# Side-chain changes in a minibinder against a bacterial cyclophilin-like domain

The starting design is a 75-residue minibinder that rests its second and third helices against the strands and loops of a bacterial cyclophilin-like domain-containing protein.

Target sequence: MSAACPAAAAEKLTITVTVAGKSFTIVLDDSVTTRALTARLPLELRMSDLNGNEKYAALGAPLPTRSERPGQIRAGDFMLFGDDCLVLFYETFPSAYSYTHLGRADDPEGLSQALGDGDVTVLFERKR

Starting design: SAEKLLEKVKEKFTPNEIAYLKMHMKAQGVEFSENELENISEEVIDLLKKMLDKHGIEYEEDELPEVLAFIYLNQ

A model of the two together, with the target as the first chain:
């Protein structure tokens, strides 16, 4: 059998999101944007609720963008709106807006339940 | 009055809400030209209304463009 060591550069990017003492995983895209975001972690953000669909927070400093229209937002999507607003979506709905896609939660229903109604503090950390 | 509405917005809106409104205005093509906002969309107005409602702030429809102009131009 060949060496079992695959290309070492294929490391999967994940982060831990902690809400109300419960931890969840977001699998990140591998991009200039997500590398810039992870370089700023850990981040503890007081996230605002909008319309029972999403939690959002401004970073205060821009990230690189590659905005695209997803057409549909899905619960668990993790996005950058504009150049500095992180958005955790916890409902599925059509959207005409453009986002830079950052990743997705691997347990969207569990995350949605933990996020709850209204504003919430979310801790974003690297997961090695 | 728009002045009183602006005072409540300055007092109650968070940096998150300001940034989110700014980004939505930019995404909808709102621009400041010749001392007024152009291309204010119904979607941006509705977003502002939702945020005002969240804070329990009463408003008149004709006050909303001035609030958006303030948000667009500040910070």

On helix 2, binder Asn16 hydrogen-bonds to the target's strands, while Tyr20 lies among largely hydrophobic side chains. Binder Met23, His24 and Gln28 continue toward target Phe81 and Tyr97, and helix 3 contributes Leu47, Lys50 and Lys54. All structures and effects on binding are computed, not measured. Each mutant is compared with the template, the best design so far.

## Proline 15 to glutamate

Given glutamate at position 15, the binder is predicted to bind about as well as before. Neither residue holds a steady contact with the target, although binder Gln28 loses its packing against target Tyr97. The template stays.

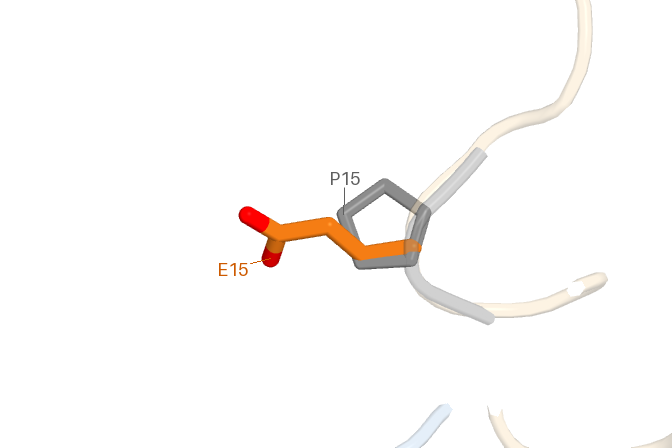
Proline 15 to glutamate, old side chain gray and new orange; target residues, blue elsewhere, are too distant to draw. Here and below, any dashes link polar atoms that lie close in one sampled model; the text goes by what most predictions agree on, which may be fewer bonds.

## Glutamate 17 to proline, alanine 19 to isoleucine, leucine 47 to valine

With these changes, binding is expected to decrease. The mutant cannot be placed reliably, so its contacts are unknown. Proline may disturb helix 2, and valine may fall short of target Leu50, which binder Leu47 reaches.

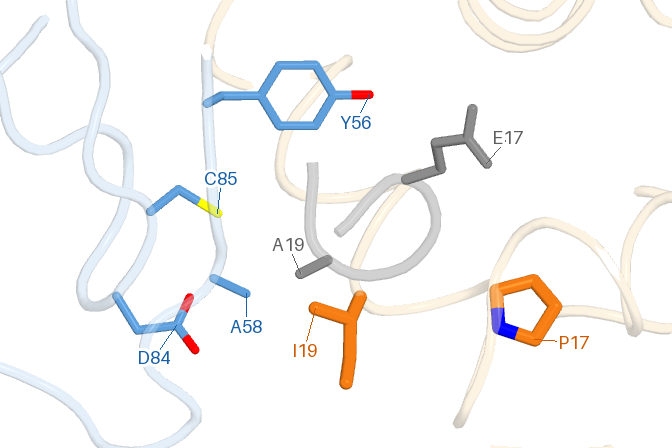
Alanine 19 to isoleucine and glutamate 17 to proline, overlaid on the template's pose near target Tyr56, Ala58, Asp84 and Cys85.

## Alanine 27 to glutamine

This change is predicted to enhance affinity. Alanine only grazes target Phe81 and Tyr97, whereas glutamine packs against both and against Ser98, hydrogen-bonding to the serine's backbone. A longer side chain with an amide tip apparently spans the gap. This mutant becomes the template.

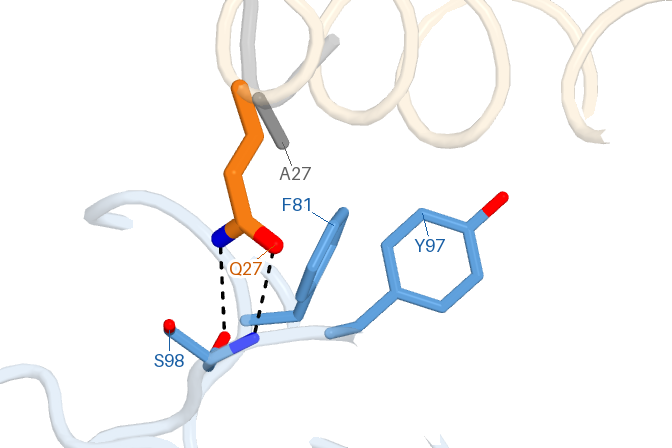
Alanine 27 to glutamine, with target Phe81, Tyr97 and Ser98.

## Glutamine 27 to tryptophan

With tryptophan here, the binder is expected to bind much as the template does. The ring trades glutamine's contacts for packing on target Gly82. Binder Met23 gains target Cys85, while binder Gln28 leaves target Tyr97. Gains and losses may cancel, and glutamine is retained.

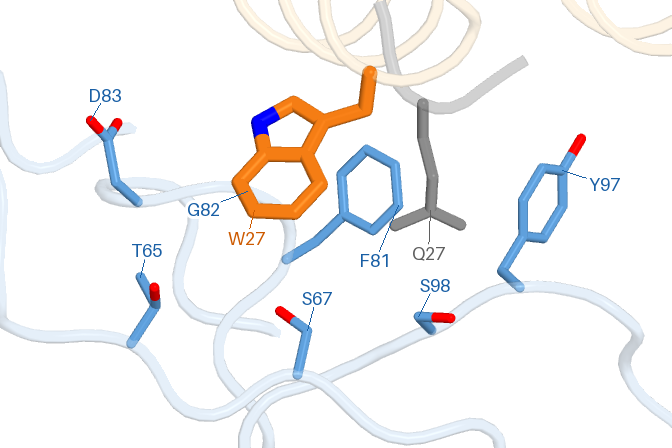
Glutamine 27 to tryptophan, with target Phe81, Gly82, Tyr97 and Ser98.

## Asparagine 16 to tryptophan, methionine 23 to phenylalanine, lysine 50 to threonine

Binding is expected to fall sharply, and no dependable pose emerges. A bulky indole probably cannot reproduce asparagine's hydrogen bonds to the target's strands, although the other changes may also contribute.

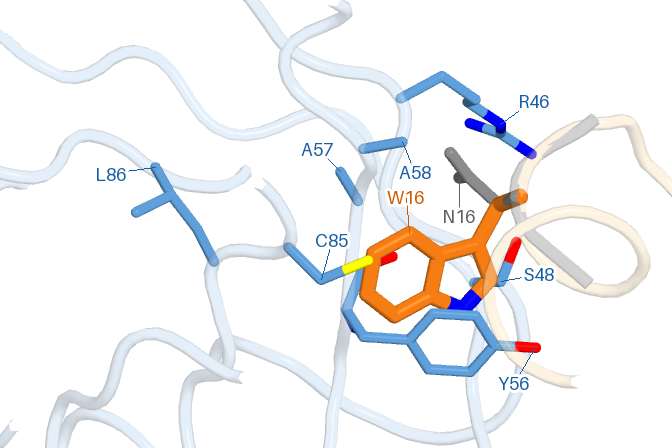
Asparagine 16 to tryptophan, overlaid on the template's pose near target Arg46, Ser48, Tyr56 and Ala58.

## Tyrosine 20 to phenylalanine, glutamate 43 to phenylalanine, lysine 54 to arginine

Together these changes greatly reduce predicted affinity. Phenylalanine lacks the hydroxyl with which binder Tyr20 bonds to target Glu54, but the mutant's placement is uncertain, and no single change can be blamed.

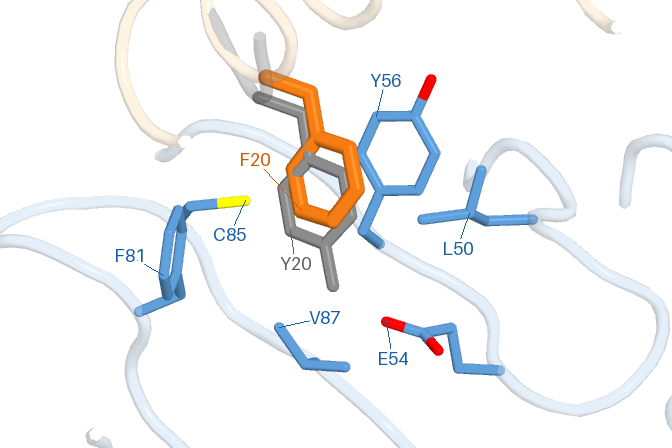
Tyrosine 20 to phenylalanine, with target Leu50, Glu54, Tyr56 and Phe81.

## Asparagine 16 to glutamate, glutamine 28 to methionine, leucine 47 to tryptophan

Given these changes, the binder is predicted to bind far worse. No trustworthy complex is available to explain why. Lost hydrogen bonds at binder position 16 and crowding of target Leu50 by tryptophan are both plausible.

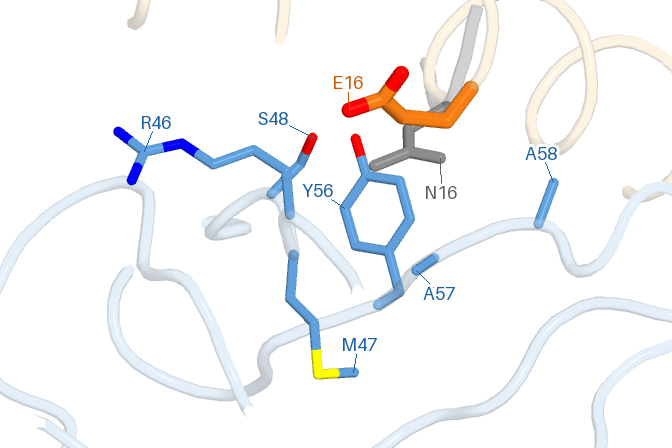
Asparagine 16 to glutamate, overlaid on the template's pose near target Arg46, Ser48, Tyr56 and Ala58.

## Histidine 24 to alanine

Binding is expected to increase greatly. Like histidine, alanine packs against target Phe81 and Tyr97. Binder Glu43 gains packing on target Ala96 and a backbone hydrogen bond to target Tyr97, while binder Gln27 leaves Phe81. Removing the bulky, polar imidazole may let the helices settle more comfortably against this aromatic patch. The change is carried forward.

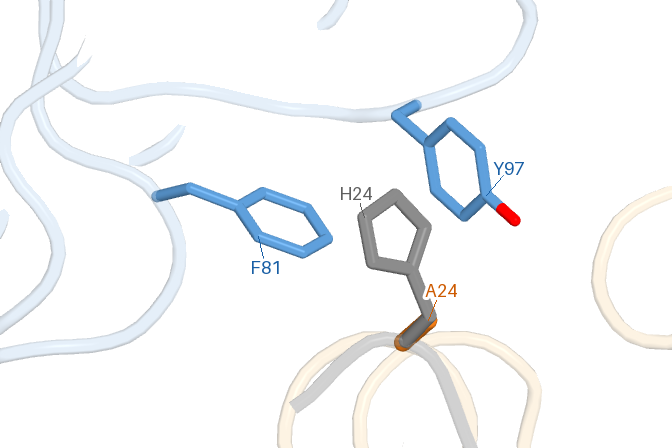
Histidine 24 to alanine, with target Phe81 and Tyr97.

## Proline 15 to glutamate, alongside Ala24 and Gln27

On the current template, this change is predicted to be affinity-neutral. Neither side chain engages the target steadily, and proline remains.

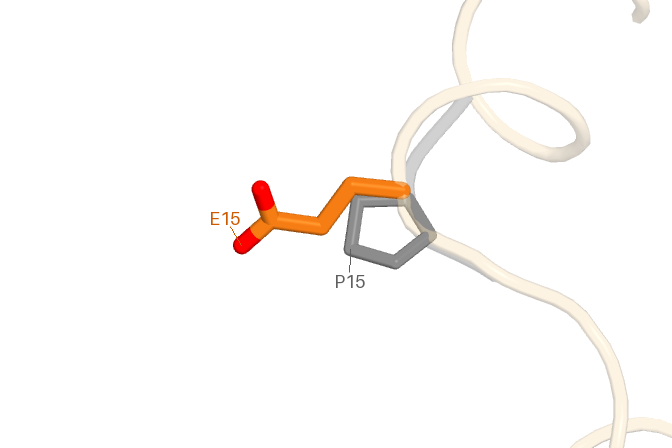
Proline 15 to glutamate, with no target residue near enough to draw.

## Asparagine 16 to alanine

With alanine here, the binder is predicted to bind much more weakly. Asparagine hydrogen-bonds to target Ser48 and the backbones of Arg46, Tyr56 and Ala58, whereas alanine merely rests against the latter two. Packing shifts elsewhere too, but the missing amide is the likeliest cause.

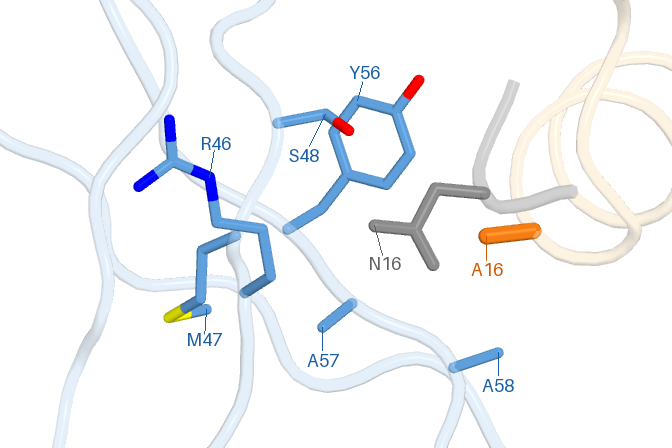
Asparagine 16 to alanine, with target Arg46, Ser48, Tyr56 and Ala58.

## Alanine 19 to valine, methionine 23 to alanine, glutamine 28 to glutamate

Binding is expected to rise relative to the template. Binder Val19 packs against target Ala58, Asp84 and Cys85, a patch alanine scarcely reaches. Binder Ala23 keeps target Phe81 but gives up Gly82, and binder Glu28 adds a hydrogen bond to target Tyr97. Binder Lys50 also bonds to target Asn51, although Glu43 loses its recent contacts and Tyr20 leaves target Val87. Fuller packing and new polar bonds may outweigh these losses. All three changes enter the template, their separate effects unresolved.

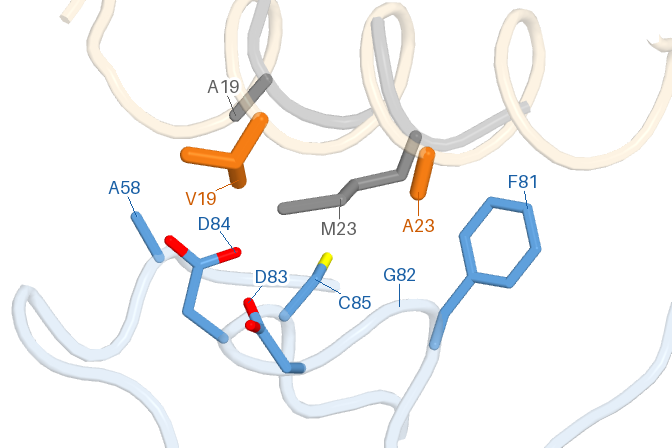
Methionine 23 to alanine and alanine 19 to valine, with target Ala58, Phe81, Gly82, Asp84 and Cys85.

## Tyrosine 20 to tryptophan, glutamine 27 to valine, lysine 54 to isoleucine

This combination is predicted to be strongly affinity-reducing. Tryptophan preserves tyrosine's packing but not its hydrogen bond to target Glu54. Valine touches target Phe81 in place of Tyr97 and Ser98, and isoleucine forfeits the salt bridge to target Asp119. Hydrophobic contact apparently cannot replace these polar links taken together.

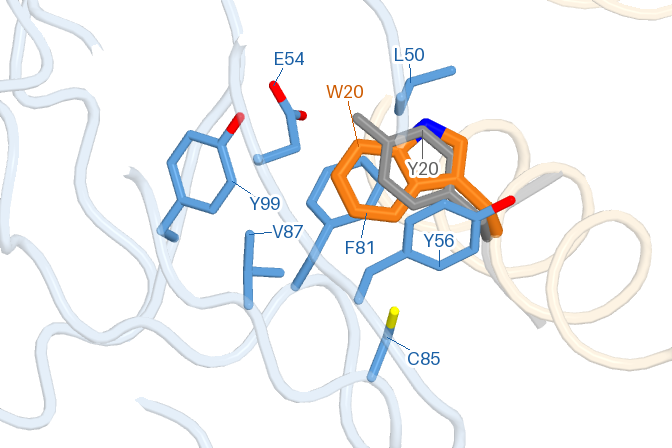
Tyrosine 20 to tryptophan, with target Leu50, Glu54, Tyr56 and Phe81.

## Glutamate 17 to phenylalanine

Given phenylalanine here, the binder is predicted to bind worse. Both residues only brush target Tyr56, so the effect may be indirect: binder Lys50 loses packing on target Asn51, and binder Lys54 its salt bridge to target Asp119.

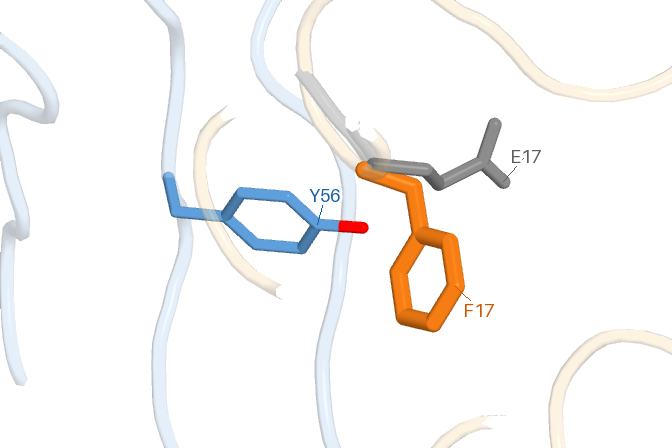
Glutamate 17 to phenylalanine, with target Tyr56.

## Asparagine 16 to glutamate

With this change alone, binding is expected to drop steeply. Glutamate still packs against target Tyr56 and Ala57 but makes none of asparagine's hydrogen bonds. An amide both donates and accepts, whereas a carboxylate only accepts, which probably suits the target's backbone poorly.

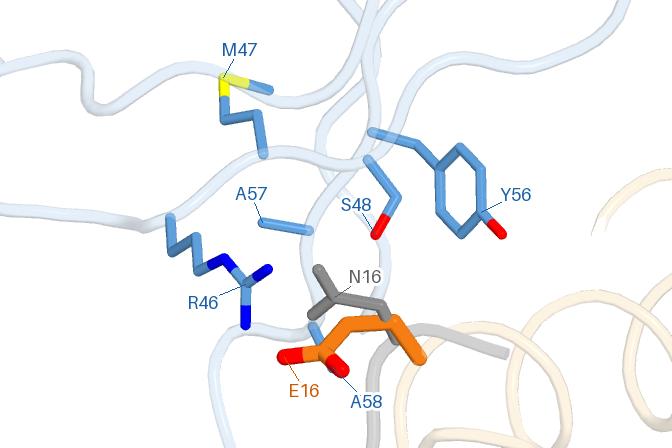
Asparagine 16 to glutamate, with target Arg46, Ser48, Tyr56, Ala57 and Ala58.

## Glutamate 17 to leucine

This change is predicted to reduce affinity. Leucine, like glutamate, hardly meets target Tyr56, yet binder Tyr20 loses its bond to target Glu54, and binder Glu28 parts from target Tyr97. As with phenylalanine, a hydrophobic residue here seems to unsettle polar links elsewhere, though local contacts do not show how.

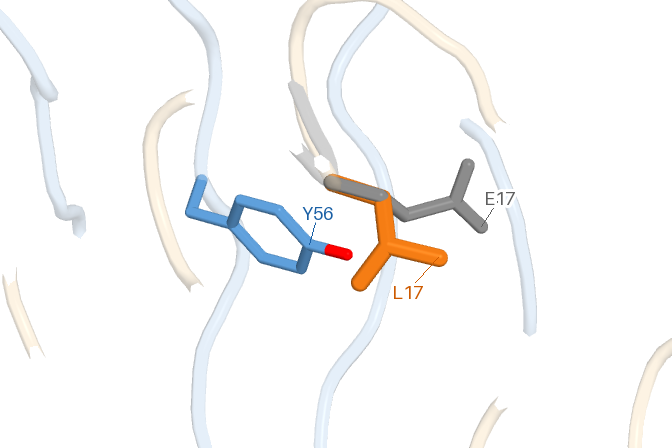
Glutamate 17 to leucine, with target Tyr56.

## Glutamine 27 to proline, leucine 47 to methionine, lysine 50 to threonine

With these changes, the binder is expected to bind less well. Proline loses glutamine's hold on target Tyr97 and Ser98 and may distort the helix. Methionine meets target Tyr97 instead of Leu50, and threonine drops the bond to target Asn51. Binder Glu28 also leaves Tyr97. Any of these could contribute.

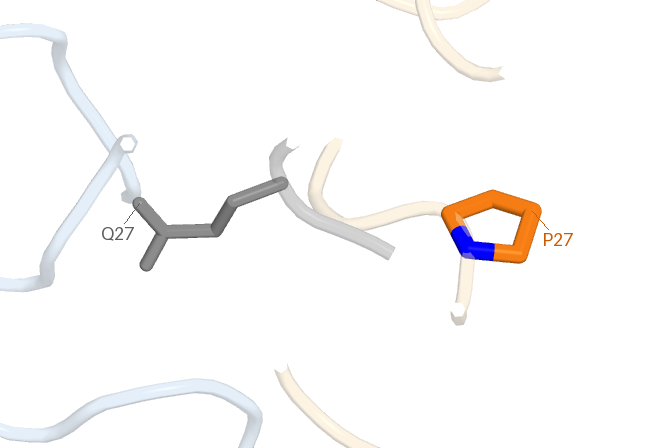
Glutamine 27 to proline, with the template overlaid on the new pose and no target residue near enough to draw.

## What the predictions favor

The best design carries Val19, Ala23, Ala24, Gln27 and Glu28. Its interface is modelled confidently, and it is predicted to bind far better than the starting design.

Final design: SAEKLLEKVKEKFTPNEIVYLKAAMKQEGVEFSENELENISEEVIDLLKKMLDKHGIEYEEDELPEVLAFIYLNQ

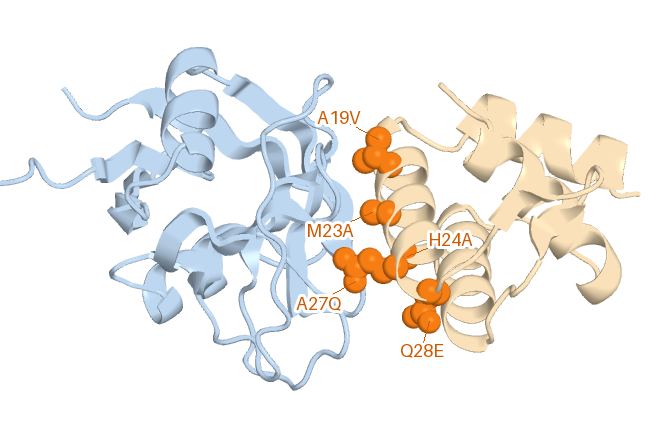
The final complex, target pale blue and binder pale orange, with side chains that differ from the start as orange spheres.

The predictions favor a binder anchored by Asn16, whose amide bonds to the target's strands, and by Tyr20, which combines ring packing with a bond to target Glu54. Around target Phe81, Tyr97 and Ser98, they favor a small residue at binder position 24 and a longer one at 27, where glutamine and tryptophan fare similarly. Binder Val19, Ala23 and Glu28 are favored as a group.

On helix 3, Leu47 supplies hydrophobic packing, while Lys50 and Lys54 reach target Asn51 and Asp119. These three residues, like Tyr20, are altered only in combinations, so their individual importance is less certain. Binder position 15 tolerates glutamate without benefit. The predictions disfavor replacing Asn16, placing large hydrophobic residues at 17, and combinations that strip polar contacts or put proline at 17 or 27.